# Designing an antibody Fv against KhpA

The site considered here on KhpA, a bacterial RNA-binding protein, mixes lysines and arginines with glutamates, glycines and a few hydrophobic side chains. Charged groups are comfortable in water, so a binder that covers them must replace the interactions it takes away while also fitting the nonpolar surface between them. All structures and outcomes described here are computed predictions, without experimental confirmation.

Target sequence: MPRSSDLKGLLEFVVKSLVEEPEKVSMNLAEQEKGLVFELRVSEKDRGRIIGKQGKTIKAIRRVLSAAGSGSGKRIFLELVE

Starting Fv: VH: EVQLVESGGGLVQPGGSLRLSCAASGFTISYYGIHWVRQAPGKGLEWVGWIYLSVSDTDYADSVKGRFTISADTSKNTAYLQMNSLRAEDTAVYYCARQFDLRFYWGQGTLVTVSS VL: DIQMTQSPSSLSASVGDRVTITCRASQDIYDELAWYQQKPGKAPKLLIYSAASLQSGVPSRFSGSGSGTDFTLTISSLQPEDFATYYCQQLEDNPFTFGQGTKVEIK

Predicted starting complex, target first:
């Protein structure tokens, strides 16, 4: 079962593989009342690559994150931040 | 500061056409989804459609497909809603909104009245 | 299309009351739901995104909960400025539909 640090690494790898400016990718893990929040920053030019048509790319990433973290006992969120 | 300013609303007869503008400042429109949402007087909010240039995507609500077209001019940082074959039920305040992930940032709206 | 059903359509409440508004989606929308406040003549104002995330600058008396198909907006202690119409919106799939609204009125 992956730990939250393992999930963070997985997400960073996936996101960096999708973007043109991987050096501008950063991810912060925050514990909030609602659960664990992965706060993702990418360059403004790369936001479309992460979101994808009809939001399908970021939704797929969220589904993978949710599935990989289902054993953690916490709700897990991915937020794209400015 | 993120701002969206709609303009171009007014009175138009049924069957007529009108073009709304959504002037953006504080961000580059081609990097975000730009939505149009309308609200008939005393009624709820109805999504009209969107454009997202960087992913080459547009889409429309069934109620306006074939009659409305969303476009953008990146040199003016402005999105447009071209409304053709207008009907009385198209009377509404029209808002544009910038989508950032799961968040909408709204303009102030512009009123379109379709009446004989 | 994903249908969003709000309940109640309207309610009357007093300052200080706890107010709960619900929103139900016709299919799973995960956590892809927003709540808005709208006052007459104004654009909707975002309160809650991602079902439970509080927008910056929004008072902490507002909270959201739920996932899947059932969602709740709670105002823990109603203030005079909170009398407004509230809307939910799903962002799972086009068209990004709204609930019909809940009007919160002073008793």
């Amino acid at each position: 079962m992956p730990r939250s640090s393992d999930l963070k690494g997985l997400l960073e790898f996936v996101v960096k593989s999708l973007v043109e400016e991987p050096e501008k990718v950063s991810m912060n893990l925050a514990e909030q009342e609602k659960g664990l929040v992965f706060e993702l920053r990418v360059s403004e030019k790369d936001r479309g690559r992460i979101i994808g048509k009809q939001g399908k790319t970021i939704k797929a990433i969220r589904r993978v994150l949710s599935a990989a973290g289902s054993g953690s006992g916490k709700r897990i969120f991915l937020e794209l931040v400015e | 500061e993120v701002q969206l300013v709609e303009s171009g609303g007014g009175l138009v007869q049924p069957g007529g056409s009108l073009r709304l503008s959504c002037a953006a400042s504080g961000f580059t429109i081609s990097y975000y989804g730009i939505h149009w949402v309308r609200q008939a007087p005393g009624k709820g909010l109805e999504w009209v459609g969107w454009i997202y240039l960087s992913v080459s995507d547009t889409d429309y609500a069934d109620s306006v497909k074939g009659r409305f077209t969303i476009s953008a001019d990146t040199s003016k940082n402005t999105a447009y809603l071209q409304m053709n074959s207008l009907r009385a039920e198209d009377t509404a305040v029209y808002y544009c909104a910038r989508q950032f992930d799961l968040r909408f940032y709204w303009g102030q709206g512009t009123l379109v009245t379709v009446s004989s | 299309d994903i249908q969003m059903t709000q309940s109640p359509s309207s309610l009357s409440a007093s300052v200080g009351d706890r107010v709960t508004i619900t929103c139900r989606a016709s299919q799973d929308i995960y956590d892809e739901l927003a709540w808005y406040q709208q006052k007459p003549g104004k654009a909707p104002k975002l309160l809650i995104y991602s079902a439970a995330s509080l927008q910056s600058g929004v008072p902490s008396r507002f909270s959201g909960s739920g996932s899947g198909t059932d969602f709740t907006l709670t105002i823990s202690s109603l203030q005079p400025e909170d009398f407004a119409t509230y809307y939910c919106q799903q962002l799972e799939d086009n068209p990004f539909t709204f609930g019909q609204g809940t009007k919160v009125e002073i008793k």

Binder residues are marked HC (heavy chain) or LC (light chain), and unmarked residues belong to KhpA. Numbering runs sequentially along each chain. Each design is built on, and compared with, the best one so far, called the parent sequence.

## The heavy-chain loops and the light-chain polar contacts

The first design combines HC V55Q and HC S56D in CDR-H2. HC V55 rests against G48, G52 and K53, while HC S56 only grazes K53. The pair is predicted to be neutral and is not kept. The glutamine makes only glancing contact with K53 and the aspartate has no stable partner, but new packing of HC Y52 against G52 may compensate.

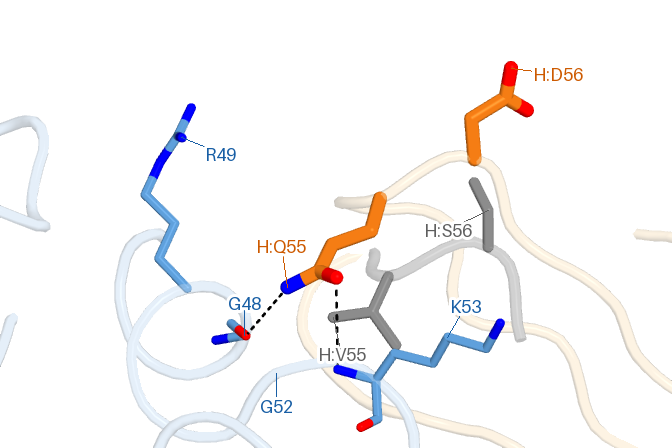
HC V55Q and HC S56D near target G48, G52 and K53, with old side chains in gray, new ones in orange and target residues in blue. Throughout, dashed lines are the polar contacts of just the one model drawn; some don't hold up in repeat predictions, and the text doesn't count them.

LC E32G replaces a glutamate that forms salt bridges with K59 and R63, and LC Y49E replaces a framework tyrosine hydrogen-bonded to E79. The design ranks lower. Neither new residue holds a contact. Removing an acid from a basic patch and placing one near E79 could both be costly.

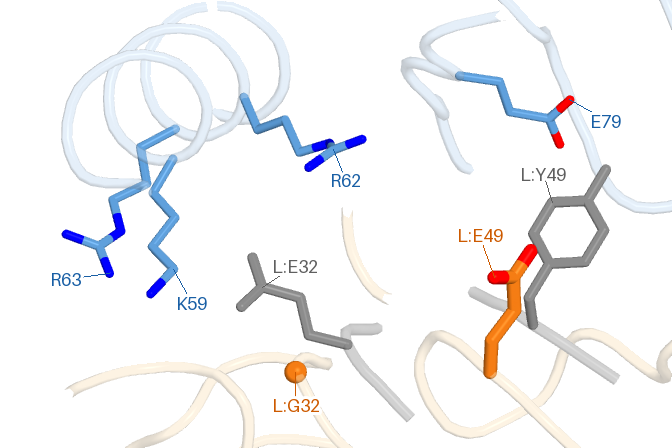
LC E32G and LC Y49E with target K59, R62, R63 and E79.

Next come HC Y32F and HC D101T. The tyrosine hydrogen-bonds to E44 and R47, while the aspartate pairs with R62 and lies against L80. Together the substitutions are predicted to be strongly deleterious. The Fv can no longer be placed reliably, so new contacts cannot be read. Losing two polar anchors at once is a plausible cause.

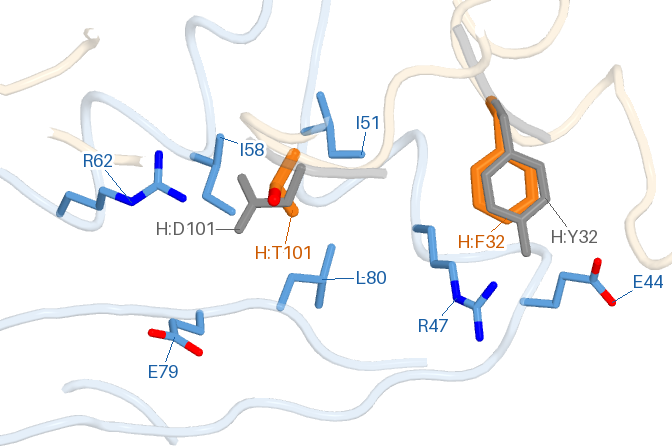
HC Y32F and HC D101T with target E44, R47, R62 and L80.

HC Y52F removes the hydroxyl from a ring that touches I51, and LC F96Y adds one to a CDR-L3 ring with no lasting target contact. This design is predicted to improve binding and becomes the parent sequence. HC F52 meets both G48 and I51, and LC Y96 hydrogen-bonds to K59. Each ring may now better match the polarity of its surroundings, though their contributions cannot be separated.

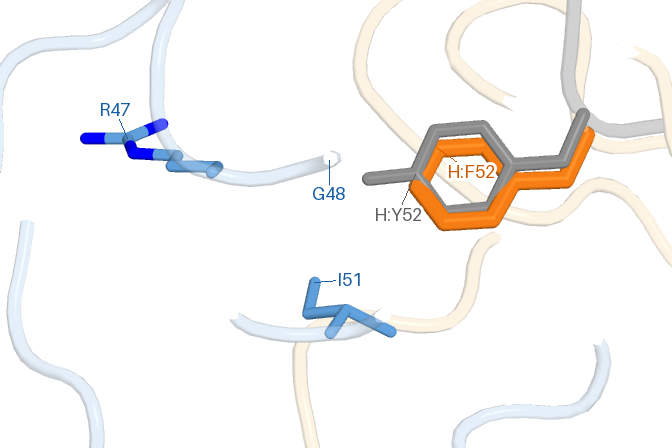
HC Y52F beside target R47, G48 and I51.

## Around the basic helix and the neighboring strand

LC Y30Q changes a residue lying against R63, and LC S50Y changes one without a steady partner. The predicted effect is neutral, so the parent sequence stands. LC Q30 hydrogen-bonds to R63, while LC Y50 covers R62 and F77 through E79, bonding to R62 and the L78 backbone. These gains may be offset as LC D31 leaves F77 and LC E32 loses its bridge to R63.

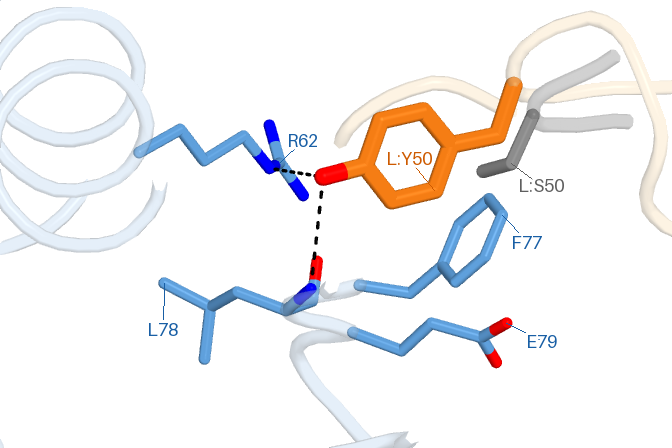
LC S50Y with target R62, F77, L78 and E79.

Another design pairs LC Y49V with the reversion LC Y96F. In the parent sequence, LC Y49 brushes E79 and LC Y96 bonds to K59. These substitutions are predicted to destabilize the complex. Neither replacement engages KhpA, which is consistent with a useful role for the LC Y96 hydroxyl, although losing the framework ring may also matter.

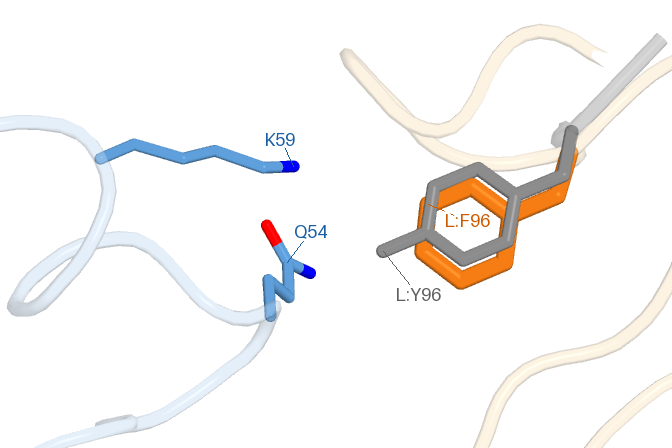
LC Y96F near target Q54 and K59.

The reversion HC F52Y comes with HC R98G. The phenylalanine contacts G48 and I51, and the arginine forms a salt bridge with E82. The result ranks below the parent sequence. The restored tyrosine touches only I51, and glycine cannot replace the charge pair. Either loss could be responsible, despite a new bond from HC Y32 to E82.

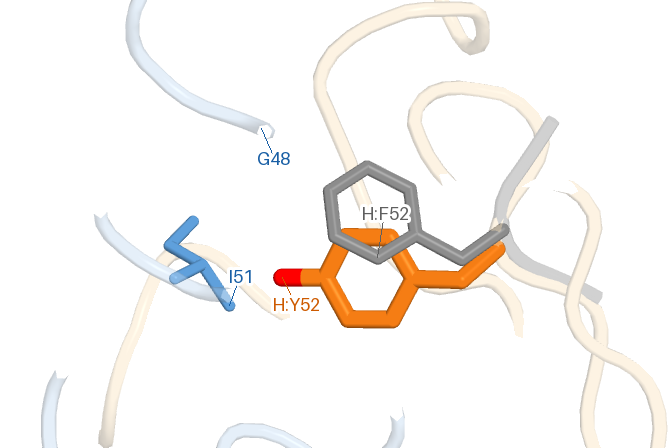
HC F52Y beside target G48 and I51.

LC A52Q enlarges a residue with no stable contact. Alongside it, LC E92D shortens one that pairs with R63 and bonds through its backbone to K59. The combination is predicted to be harmless but is not retained. LC Q52 reaches K34 and LC D92 bridges both K59 and R63. Contacts appear to be traded, since the LC D31 bridge to R75 and the LC L91 backbone bond to K59 disappear.

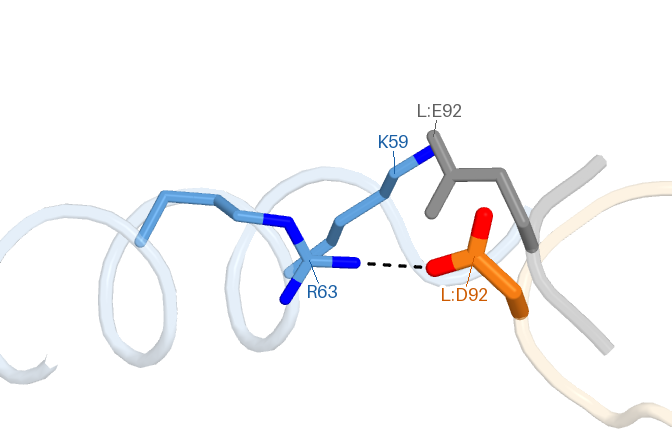
LC E92D with target K59 and R63.

## The glycine-rich loop and the heavy-chain footprint

HC D57N alters a residue that leans on K53 and bonds to the Q54 backbone, while LC D31E lengthens one that pairs with R75 and touches F77. The ranking hardly moves, and the parent sequence stays. HC N57 preserves both contacts, suggesting that they need no negative charge. LC E31 keeps the R75 bridge but gives up F77.

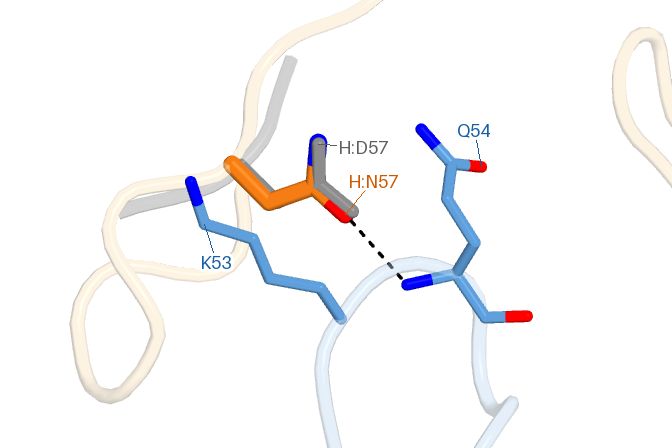
HC D57N beside target K53 and Q54.

HC F100D replaces a CDR-H3 ring nestled among R47, L80, V81 and E82, and LC Y49D replaces the tyrosine that skims E79. The prediction is that binding is impaired. HC D100 gains a salt bridge to R47 but sits close to the negative E82 and loses L80 and V81, while LC D49 holds no contact. Repulsion and lost packing probably outweigh the new bridge.

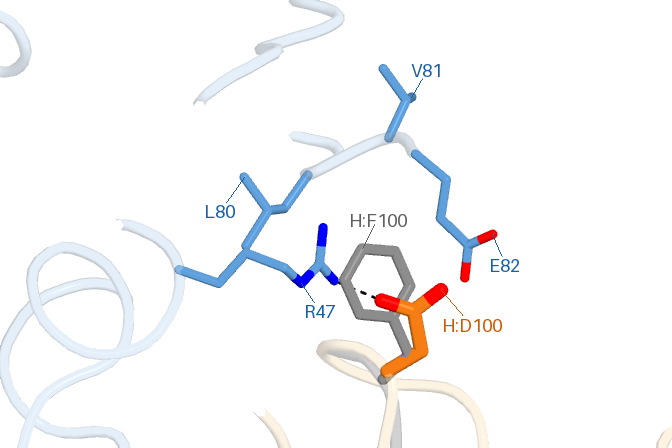
HC F100D among target R47, L80, V81 and E82.

HC W50Y and HC D101Y are tried together. The tryptophan lies against Q54, and the aspartate bridges to R62 and bonds to the L80 backbone. This design ranks level with the parent sequence and is set aside. HC Y50 bonds to the Q54 backbone, and HC Y101 settles against I58 and L80. LC E32 now pairs with K59 and R62, which, with the added packing, may make up for the missing aspartate.

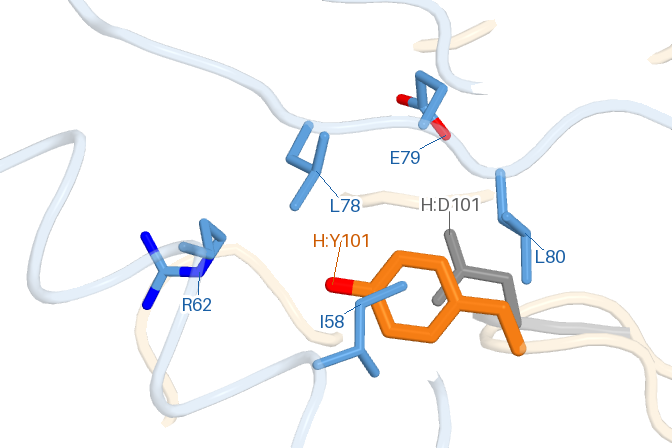
HC D101Y with target I58, R62 and L80.

HC Y31T shrinks a side chain resting on E44, and HC S56N changes one at the fringe of K53. The outcome is predicted to be neutral, and neither is carried forward. Both replacements make much the same contacts as before, so touching E44 does not seem to require a ring.

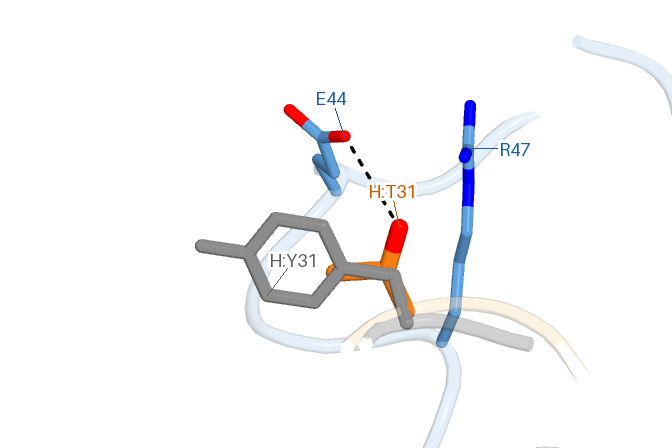
HC Y31T near target E44 and R47.

HC Y31K and HC Y32Q replace adjacent CDR-H1 tyrosines, the first touching E44 and the second hydrogen-bonded to R47. This pair is predicted to be harmful. Neither new residue finds a lasting partner, even though lysine could in principle pair with E44. Contacts from HC V55, HC D57 and HC D101 are also lost, suggesting a disturbance across the heavy-chain loops.

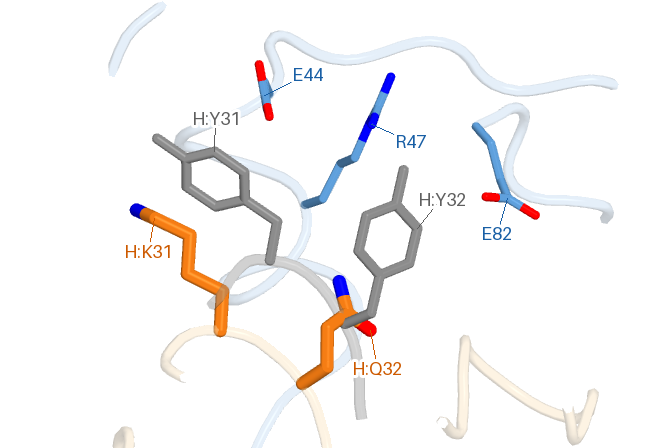
HC Y31K and HC Y32Q with target E44, R47 and E82.

## The rim and center of the interface

LC A52V is combined with LC L91S. The alanine has no steady contact, and the leucine bonds to K59 through its backbone. The design ranks higher, and both substitutions enter the parent sequence. LC V52 fits against K34 and F77, while LC S91 keeps the backbone bond. A compact nonpolar group may suit that patch better than the earlier glutamine, which reaches only K34, but the serine could also contribute.

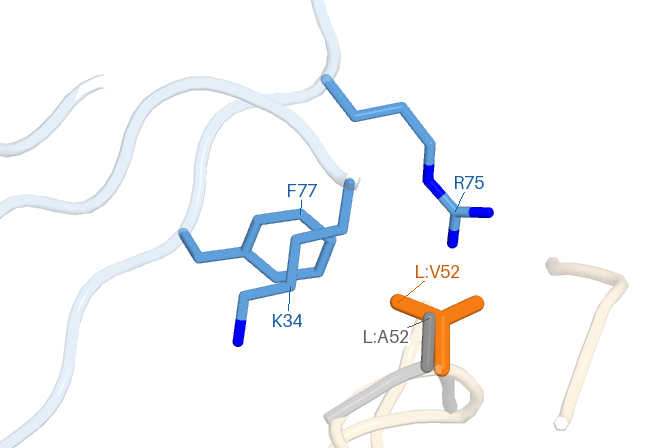
LC A52V with target K34, R75 and F77.

HC I34M changes a residue that does not engage KhpA, and HC S56D revisits the serine at the edge of K53. With a neutral prediction, the parent sequence is unchanged. Methionine gains no contact and aspartate still only grazes K53, so both probably lie too far out to matter.

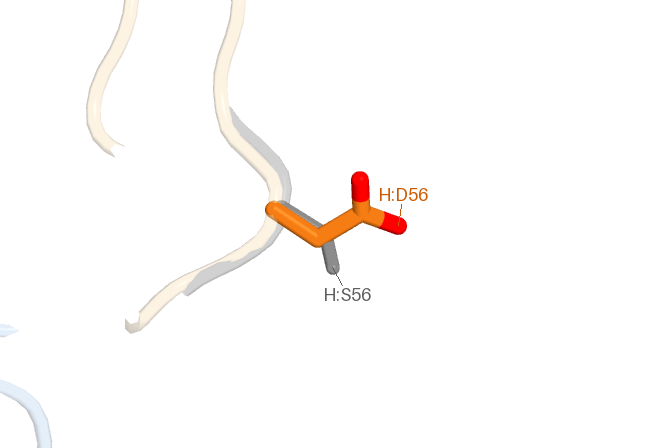
HC S56D, with no target residue near enough to be drawn.

HC D57N returns, now with HC D101E. The first aspartate contacts K53 and Q54, and the second holds R62 and L80. The substitutions are predicted to be deleterious and are dropped. Both new residues retain those contacts, which therefore explain little, although HC L102 no longer rests on R62. Because HC D57N is tolerated in an earlier pairing, the likelier cause is the longer glutamate shifting CDR-H3.

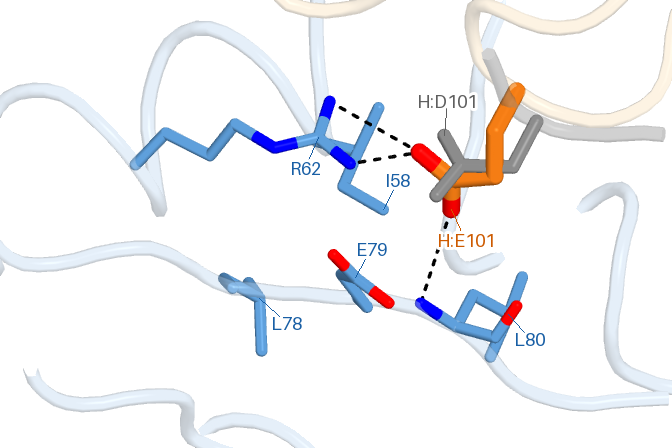
HC D101E with target I58, R62 and L80.

## What KhpA asks of a binder

The best design carries HC Y52F, LC A52V, LC L91S and LC F96Y. It ranks far higher than the starting Fv, and its interface is predicted with confidence.

Final Fv: VH: EVQLVESGGGLVQPGGSLRLSCAASGFTISYYGIHWVRQAPGKGLEWVGWIFLSVSDTDYADSVKGRFTISADTSKNTAYLQMNSLRAEDTAVYYCARQFDLRFYWGQGTLVTVSS VL: DIQMTQSPSSLSASVGDRVTITCRASQDIYDELAWYQQKPGKAPKLLIYSAVSLQSGVPSRFSGSGSGTDFTLTISSLQPEDFATYYCQQSEDNPYTFGQGTKVEIK

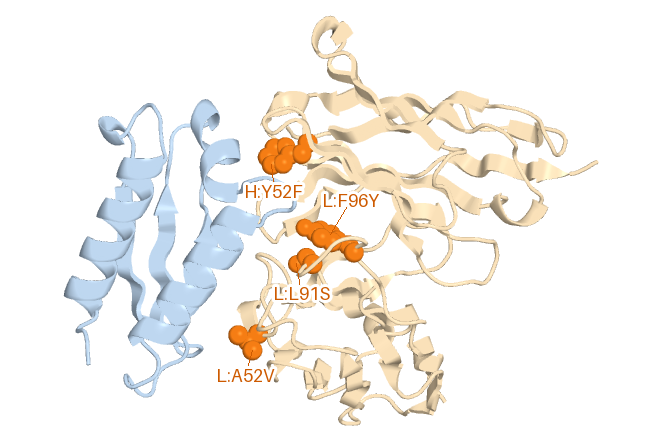
The final complex, with KhpA in pale blue, the Fv in pale orange and side chains that differ from the start as orange spheres.

Since substitutions come in pairs, preferences at single positions remain inferences. The predictions favor nonpolar side chains on the target's hydrophobic patches: HC F100 against L80 and V81, HC F52 against I51, and LC V52 against F77 and K34. Around these they favor matched polar partners, with HC Y32 bonding to R47, HC R98 pairing with E82, and LC E32 and LC E92 facing the K59 and R63 patch. LC S91 and LC Y96 belong to the favored set too, although the latter's bond to K59 is not evident in the final complex. HC D101 suits R62 and the L80 backbone, with tyrosine tolerated in a design where another acid takes over R62.

The predictions disfavor acids near E79 or E82, glycine in place of charged contacts, and every tested design that replaces HC Y32 or LC Y49. HC S56 is permissive, and HC Y31 accepts threonine. Extra contacts alone do not ensure a higher rank, so the favored designs are those that add modest, well-matched groups while preserving the central packing.